A phenylalanine on a strand of the target, a DUF2147 domain-containing protein, stands out from the site where the starting nanobody is modelled to sit. Every structure and binding outcome described here is a computed prediction, and none comes from an experiment.

Target sequence: MWRNPKDNVRVEIKSCGASTCGVVVYASPKAQADARKSGYDTLIGQQLLREFEPIGNGAMRGKVFVPTLKVTLSGTAEFIDARTMRAKGCVLGKVLCKSQIWTRVDTVTAGTSRVSS

Starting nanobody: EVQLVESGGGLVQPGGSLRLSCAASGFTITTKDMIHWVRRAPGKGEELVARILPLIDLTYYADSVKGRFTISADISKNTAYLQMNSLRVEDTAVYYCARPTGSGRYGSLDRDAFHWGQGTLVTVSS

Predicted starting complex, target first:
């Protein structure tokens, strides 16, 4: 499970047919509310990373979905190490690009399941 | 010289098992190498059978082989494997291992963006 910098969205990286995808498995209450304002009933189950294919050295290329803007961008994901992924999305023929560092979080530890802590 | 060399193919009866090996030569397989097994049966195109990215333990299996085939990589032996169980006649094909090139910029749309082995023949026949 991988979290964005704000930890308001988490995705699972998995195979989706012959390609790789990132599917939302957690969204904060605020992130869900913002998505509803943009016309989405829920973020859970949405593919933020779509149709990713390998391009070598731990990197993949595909599409990135931005729910708040209702757009799909060309994107890359680079697995820097076992816990760190750089996700990058670009518009205007890859002239304008923005990247984020996503970090891996454990899904089975008791510490991650305690909401009141 | 960079090479991927498949081995372990042969003739086997339906229901049998084989383990294919993909040994790297001239380079070291790392956990960032996404290793692919692709097969080509007579009269058919190429089919991606399985794929692994060891760094994050990300695997893919074609629906036709799920539950029967297992891909793995042993970095210490510079080798990837395909364990094939419960083999069927329709599994008869030449099996290739492949990886994206580290220097290539051609992505998955261009066959030249992959380094391919020479293939090993698997024949499943009674």
């Amino acid at each position: 499970m991988w979290r964005n910098p704000k930890d308001n969205v988490r995705v699972e990286i998995k195979s989706c047919g012959a390609s790789t995808c990132g599917v939302v498995v957690y969204a904060s209450p605020k992130a869900q509310a913002d998505a509803r304002k943009s016309g989405y009933d829920t973020l859970i189950g949405q593919q933020l990373l779509r149709e990713f294919e390998p391009i070598g050295n731990g990197a993949m290329r595909g599409k990135v979905f931005v729910p708040t803007l209702k757009v799909t961008l060309s994107g890359t994901a680079e697995f820097i190490d076992a816990r760190t992924m750089r996700a990058k999305g670009c518009v205007l023929g890859k002239v304008l690009c923005k990247s984020q560092i996503w970090t891996r979080v454990d899904t089975v530890t008791a510490g991650t399941s305690r909401v009141s802590s | 010289e960079v090479q991927l060399v498949e081995s372990g193919g042969g003739l086997v009866q339906p229901g049998g098992s084989l383990r294919l090996s993909c040994a790297a030569s001239g380079f070291t397989i790392t956990t960032k190498d996404m290793i692919h097994w692709v097969r080509r049966a007579p009269g058919k195109g190429e089919e991606l059978v399985a794929r692994i990215l060891p760094l994050i333990d990300l695997t893919y299996y074609a629906d036709s082989v799920k539950g029967r085939f297992t891909i793995s990589a042993d970095i210490s032996k510079n080798t990837a494997y395909l364990q094939m169980n419960s083999l069927r006649v329709e599994d008869t094909a030449v099996y290739y291992c492949a990886r994206p090139t580290g220097s290539g910029r051609y992505g998955s749309l261009d066959r030249d963006a992959f380094h391919w082995g020479q293939g090993t023949l698997v024949t499943v026949s009674s």

Residues are numbered sequentially along each chain, not by an antibody scheme. Each candidate edits the template, meaning the best nanobody so far.

## Candidate 1: K32→G + T101→L + G107→S

In CDR1, K32 lies against target N57 and G58 and hydrogen-bonds to the backbones of G58 and I80. In CDR3, T101 has no lasting contact and G107 grazes target P54 and I55. The candidate is predicted to bind worse and is dropped.

G32 keeps only the backbone bond to G58. Losing the lysine may outweigh new contacts from S107 to target E53 and Y106 to target P54, though no edit is isolated.

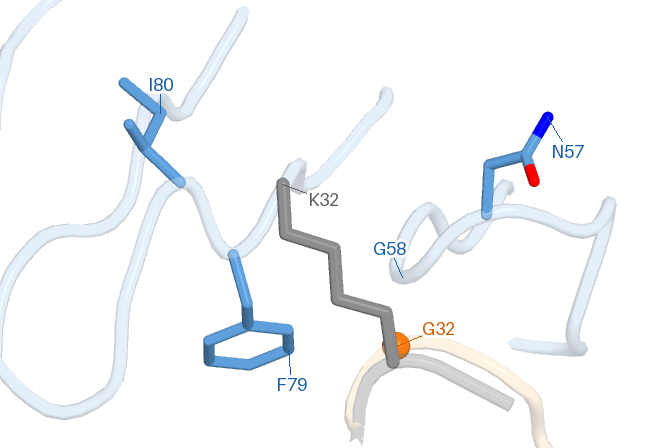
K32→G beside target N57, G58 and I80, with the old side chain gray, the new residue orange and target residues blue. In every panel, a dashed line is a polar contact in that particular model; the text goes by what most predictions agree on, which may be fewer bonds.

## Candidate 2: R105→E + Y106→W + S108→M

These CDR3 residues only brush target R61, with S108 also near target E53. Predicted affinity falls sharply, and no reliable binding pose emerges. Charge reversal or added bulk might disturb the loop, but the faint original contacts do not explain the loss.

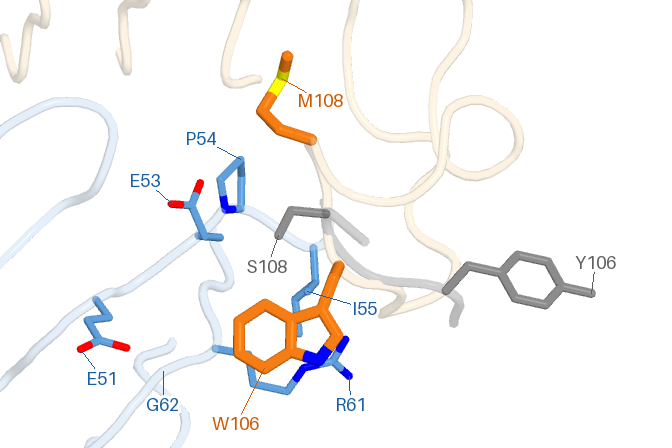
Y106→W + S108→M overlaid on the template's pose, near target E53, I55 and R61.

## Candidate 3: I56→K

I56 in CDR2 rests against target W2 and F79. Lysine here is expected to hurt badly, and the nanobody can no longer be placed with confidence. These aromatic rings probably need a nonpolar partner, since burying a charge costs its interactions with water.

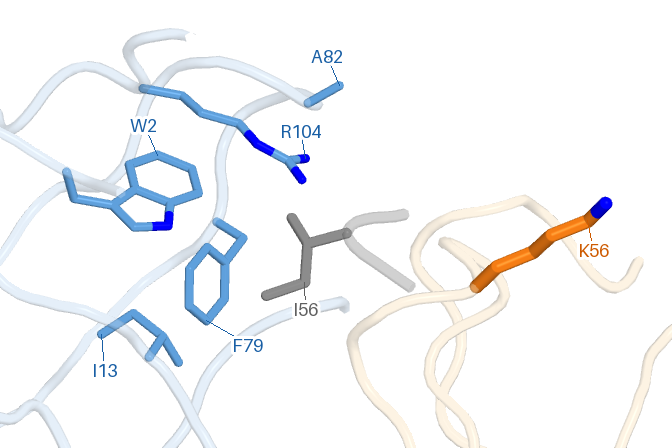
I56→K overlaid on the template's pose, near target W2, F79 and R104.

## Candidate 4: G107→L

G107 in CDR3 skims target P54 and I55. With leucine, predicted affinity is about the same, so the template stays. L107 meets target A18, S19 and E53, while binder G104 and Y106 also gain contacts. The cost of rearranging the loop may cancel these gains.

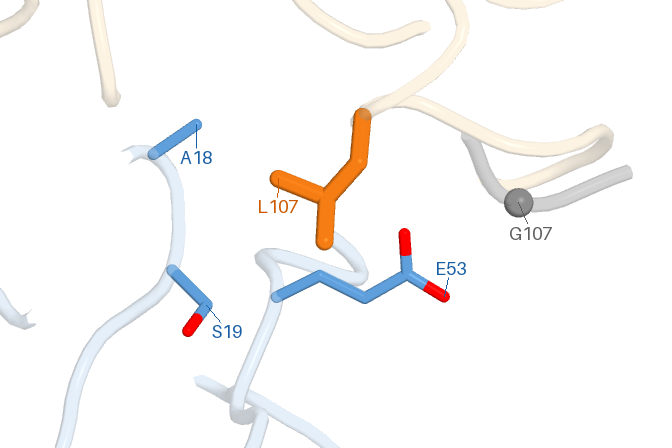
G107→L near target A18, S19 and E53, with the template overlaid on the candidate's pose.

## Candidate 5: P100→I

P100 in CDR3 sits on target P54. The edit is expected neither to help nor to hurt, and is not kept. Isoleucine also reaches target I55 and G56, perhaps trading proline's rigidity for wider coverage.

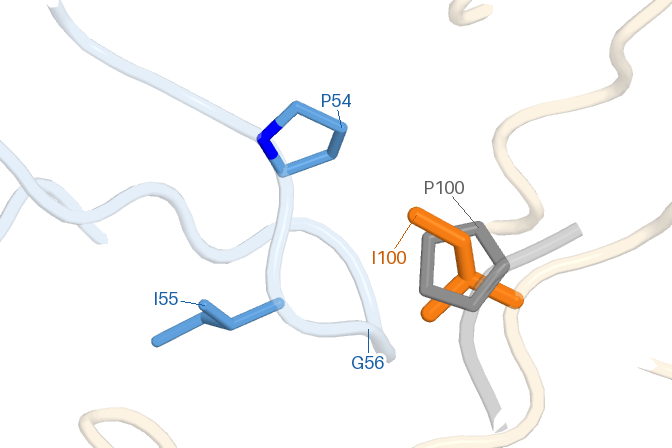
P100→I beside target P54, I55 and G56.

## Candidate 6: L53→V

L53 in CDR2 leans on target F79. The valine version is predicted to bind worse. It has no stable contact with the target, apparently because the shorter side chain cannot reach the ring.

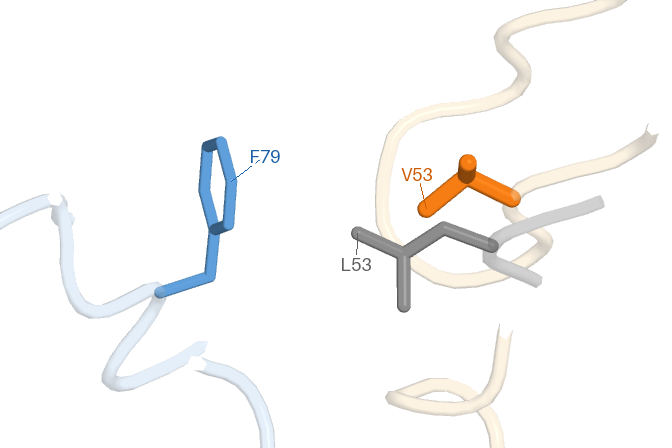
L53→V beside target F79.

## Candidate 7: L53→F

The same leucine against target F79 now becomes aromatic. Predicted affinity rises, and this candidate becomes the template.

F53 retains F79 and adds target G58 and M60, while binder M34 also gains G58. Taken with the valine result, this suggests a space that a larger hydrophobic side chain fills better.

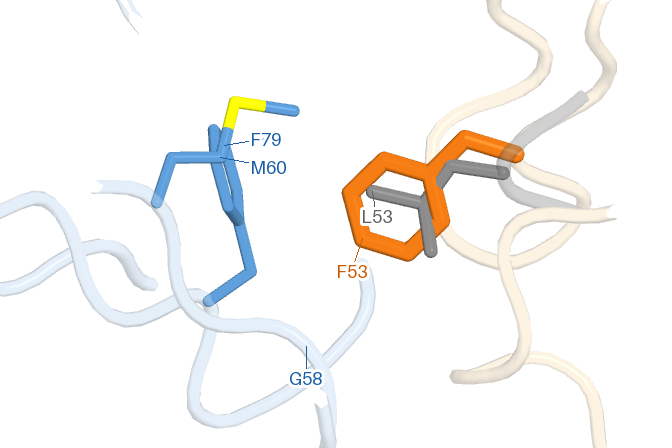
L53→F among target G58, M60 and F79.

## Candidate 8: M34→F

In the template, M34 of CDR1 touches target P54, G58 and M60. Phenylalanine is expected to help and is carried forward.

The ring additionally covers target G56 and A59. Glycines leave the backbone accessible, which likely suits a flat aromatic face. Nearby, binder R51 gains target P54 and binder G102 forms a backbone hydrogen bond with target I55, although F53 loses target M60.

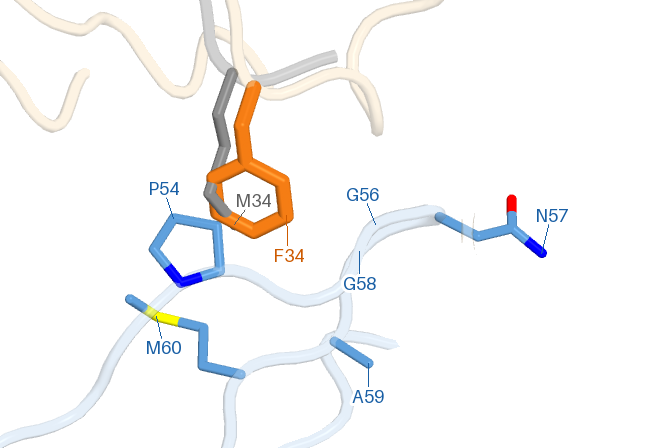
M34→F beside target P54, G56, G58, A59 and M60.

## Candidate 9: T31→S

T31 in CDR1 makes no persistent contact with the target. Predicted binding is essentially unchanged, and threonine stays. Serine makes none either, so the missing methyl group probably has little role at the interface.

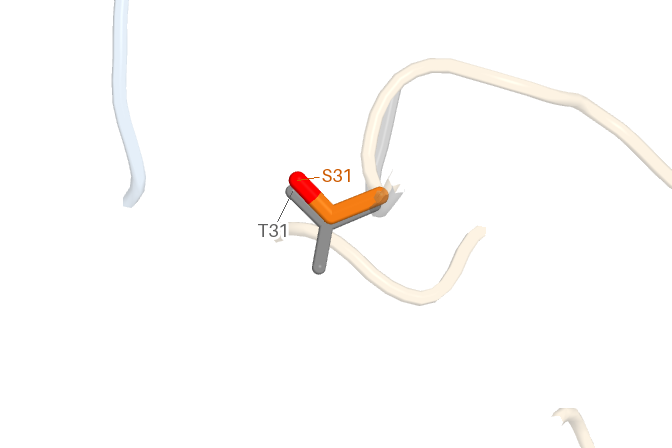
T31→S, with no target residue close enough to draw.

## Candidate 10: Y106→P

Y106 in CDR3 lies against target E53 and R61 in the current template. Proline leaves predicted affinity about level, and the template is retained. P106 keeps R61 and exchanges E53 for target I55, suggesting that the aromatic ring is dispensable.

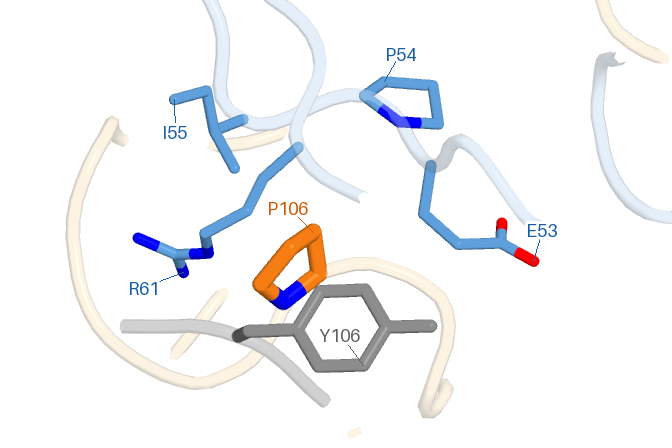
Y106→P near target E53, I55 and R61.

## Candidate 11: F34→Y

F34 covers target P54, G56 and G58 through M60. Adding a hydroxyl is expected to hurt.

Tyrosine keeps those contacts and hydrogen-bonds to the backbone of target A59, but binder P100 loses target P54. The new bond may not repay the cost of stripping water from the hydroxyl and shifting the neighbouring packing.

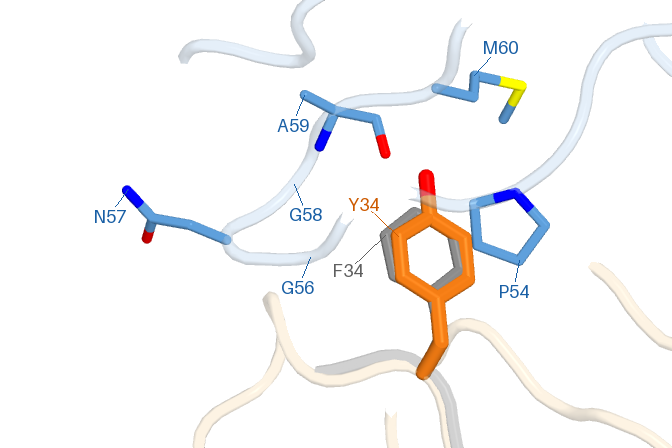
F34→Y beside target P54, G58, A59 and M60.

## Candidate 12: L55→D

L55 in CDR2 nestles against target F79, D81 and A82. With aspartate, the nanobody is predicted to bind far worse.

D55 keeps only A82 of these and gains a backbone hydrogen bond to target R104. CDR1 contacts shift too: K32 loses target N57 and G58, while D33 picks up target G56 and N57. Lost hydrophobic cover on F79 and repulsion from D81 are the likely causes.

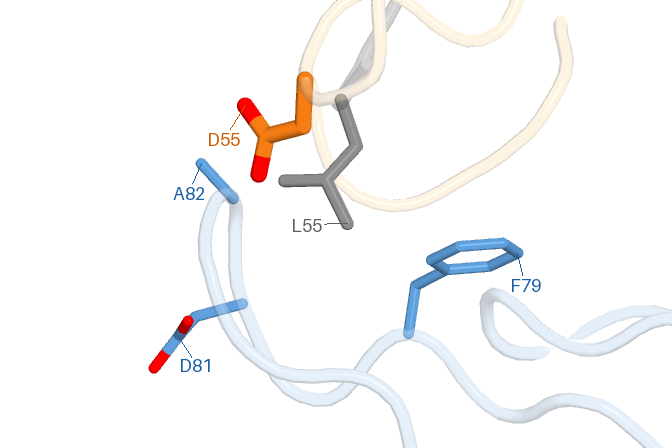
L55→D beside target F79, D81 and A82.

## Candidate 13: T101→S + S103→R + Y106→P

Within CDR3, T101 has no regular target partner, S103 grazes target I55, and Y106 contacts target E53 and R61. The combination is predicted to bind better, and all three edits enter the template.

P106 rests on I55, S101 and R103 have no lasting contacts, and binder G102 loses its bond to I55. These contacts do not explain the gain. Y106→P alone was neutral, so the other edits seem to contribute, possibly through loop shape.

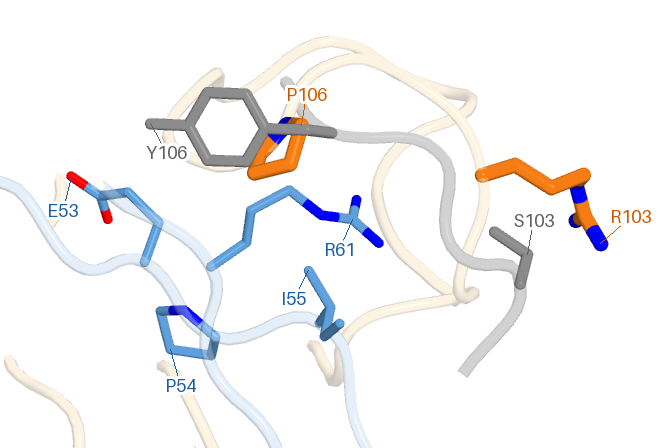
S103→R + Y106→P near target E53, I55 and R61.

## Candidate 14: L55→F

The leucine touching target F79, D81 and A82 gives way to a ring. Predicted affinity falls.

F55 has the same partners, and binder K32 adds a hydrogen bond to the backbone of F79, so the contacts offer no clear explanation. Leucine's shape may simply fit better.

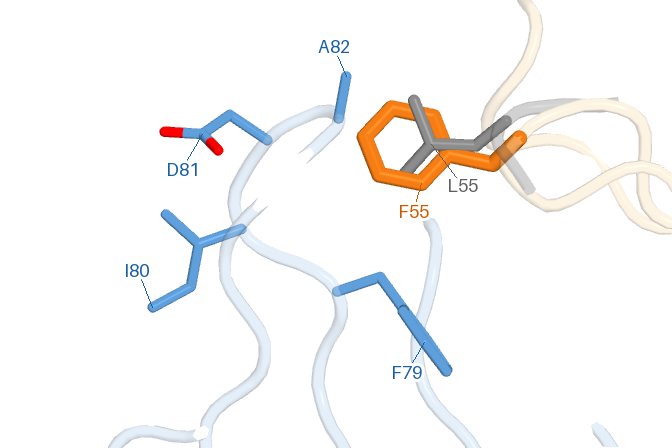
L55→F beside target F79, D81 and A82.

## Candidate 15: F34→V + R51→L + G107→H

F34 covers the target patch running from P54 to M60. R51 in CDR2 touches P54 and hydrogen-bonds to the backbone of target A18, while G107 brushes target E53. Together the edits are expected to hurt greatly.

V34 reaches only P54, and neither L51 nor H107 holds a contact. Binder H36 and L58 lose target P54 and I13 respectively, although binder D57 gains a salt bridge with target R104. Shrinking positions 34 and 51 is a plausible cause, but the effects cannot be separated.

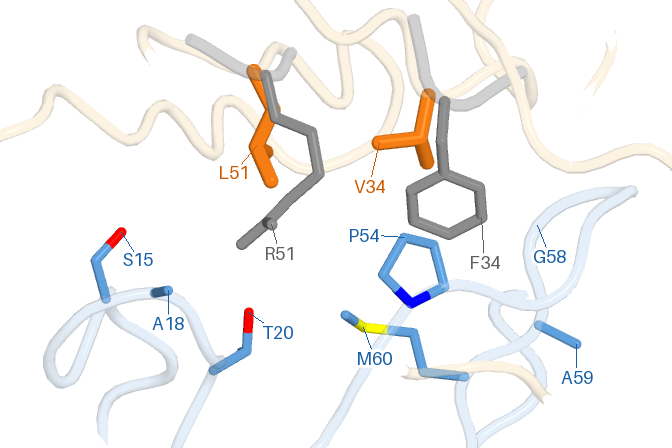
F34→V + R51→L near target A18, P54, G58 and M60.

## Candidate 16: K32→R

K32 contacts target N57, G58 and the backbone of I80. Arginine is predicted to bind about equally well, so lysine stays. R32 preserves these contacts and adds hydrogen bonds to target N57 and F79. Such bonds may gain little because they replace bonds to water.

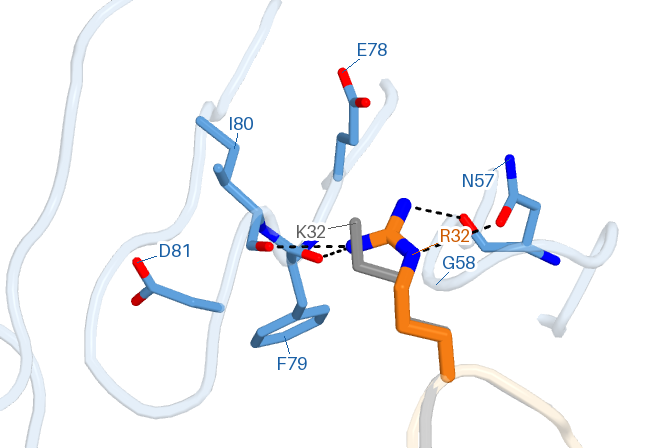
K32→R beside target N57, G58, F79 and I80.

## Candidate 17: L55→D + L58→F + G107→R

L55 touches target F79, D81 and A82, its CDR2 neighbour L58 lies on target I13, K14 and T20, and G107 skims target E53. Predicted affinity falls steeply.

F58 keeps leucine's partners and R107 engages E53. D55 again loses F79 and D81, and binder K32 again sheds contacts. Since L55→D alone caused a large predicted loss in an earlier template, it is probably the main cause.

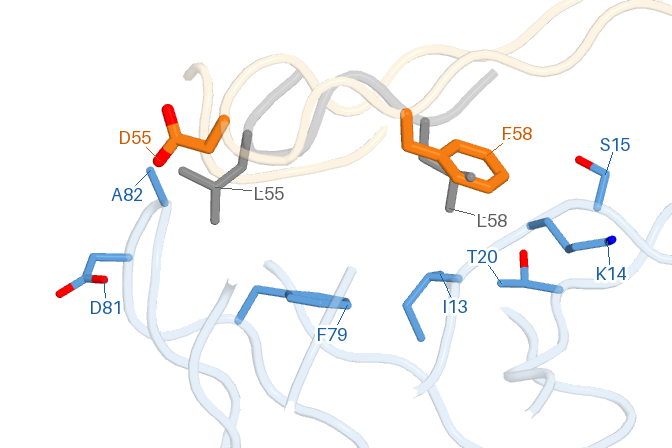
L55→D + L58→F near target I13, K14, T20, F79 and D81.

## Candidate 18: I56→M

I56, against target W2 and F79, becomes longer and unbranched. This candidate is predicted to bind worse and is set aside.

M56 keeps both rings and reaches target I13, but binder L58 loses I13 and binder Y60 loses target S15. Methionine may displace its neighbours, and its flexible chain likely costs more to hold still.

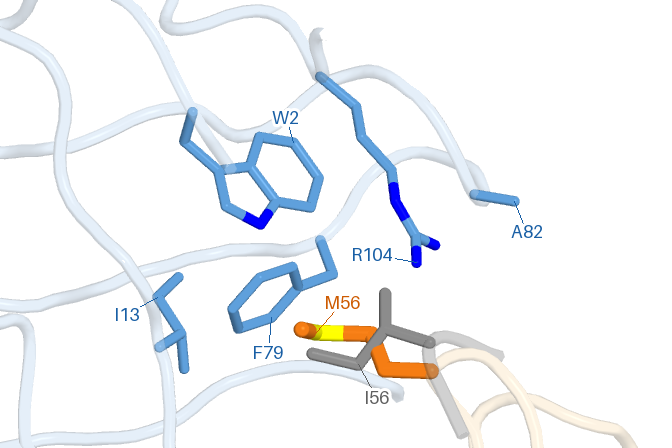
I56→M beside target W2, I13 and F79.

## The final design and what the target wants

The best design is candidate 13, which carries M34→F + L53→F + T101→S + S103→R + Y106→P. It is predicted to bind far better than the starting nanobody, and its interface is modelled with confidence.

Final sequence: EVQLVESGGGLVQPGGSLRLSCAASGFTITTKDFIHWVRRAPGKGEELVARIFPLIDLTYYADSVKGRFTISADISKNTAYLQMNSLRVEDTAVYYCARPSGRGRPGSLDRDAFHWGQGTLVTVSS

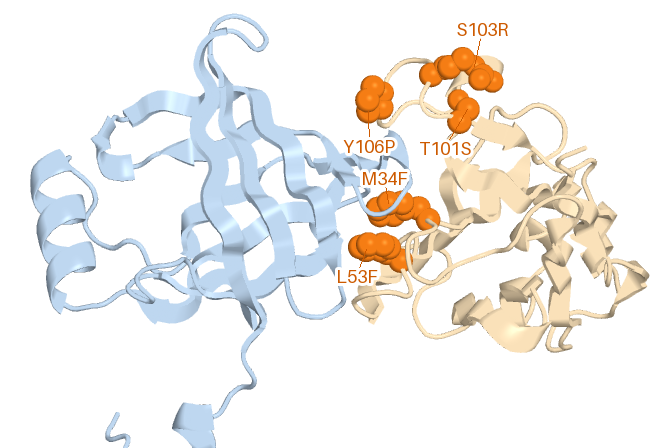
The final complex, with the target pale blue, the binder pale orange and side chains that differ from the start as orange spheres.

The predictions favor well-fitted hydrophobic cover around target F79: phenylalanine at binder position 53, leucine at 55 and isoleucine at 56. Over the target stretch from P54 to M60, they favor phenylalanine at binder position 34, with lysine or arginine at 32 supplying hydrogen bonds. Binder R51, L58, T59 and Y60 line the target segment from I13 to T20, though none is tested alone. CDR3 accepts several single edits, but combinations can move predicted affinity either way.

The predictions argue most strongly against aspartate at binder position 55 and lysine at 56. They also disfavor valine at 53, tyrosine at 34, phenylalanine at 55 and methionine at 56. The last three all add contacts somewhere, so fit appears to matter more on this target than extra contacts do.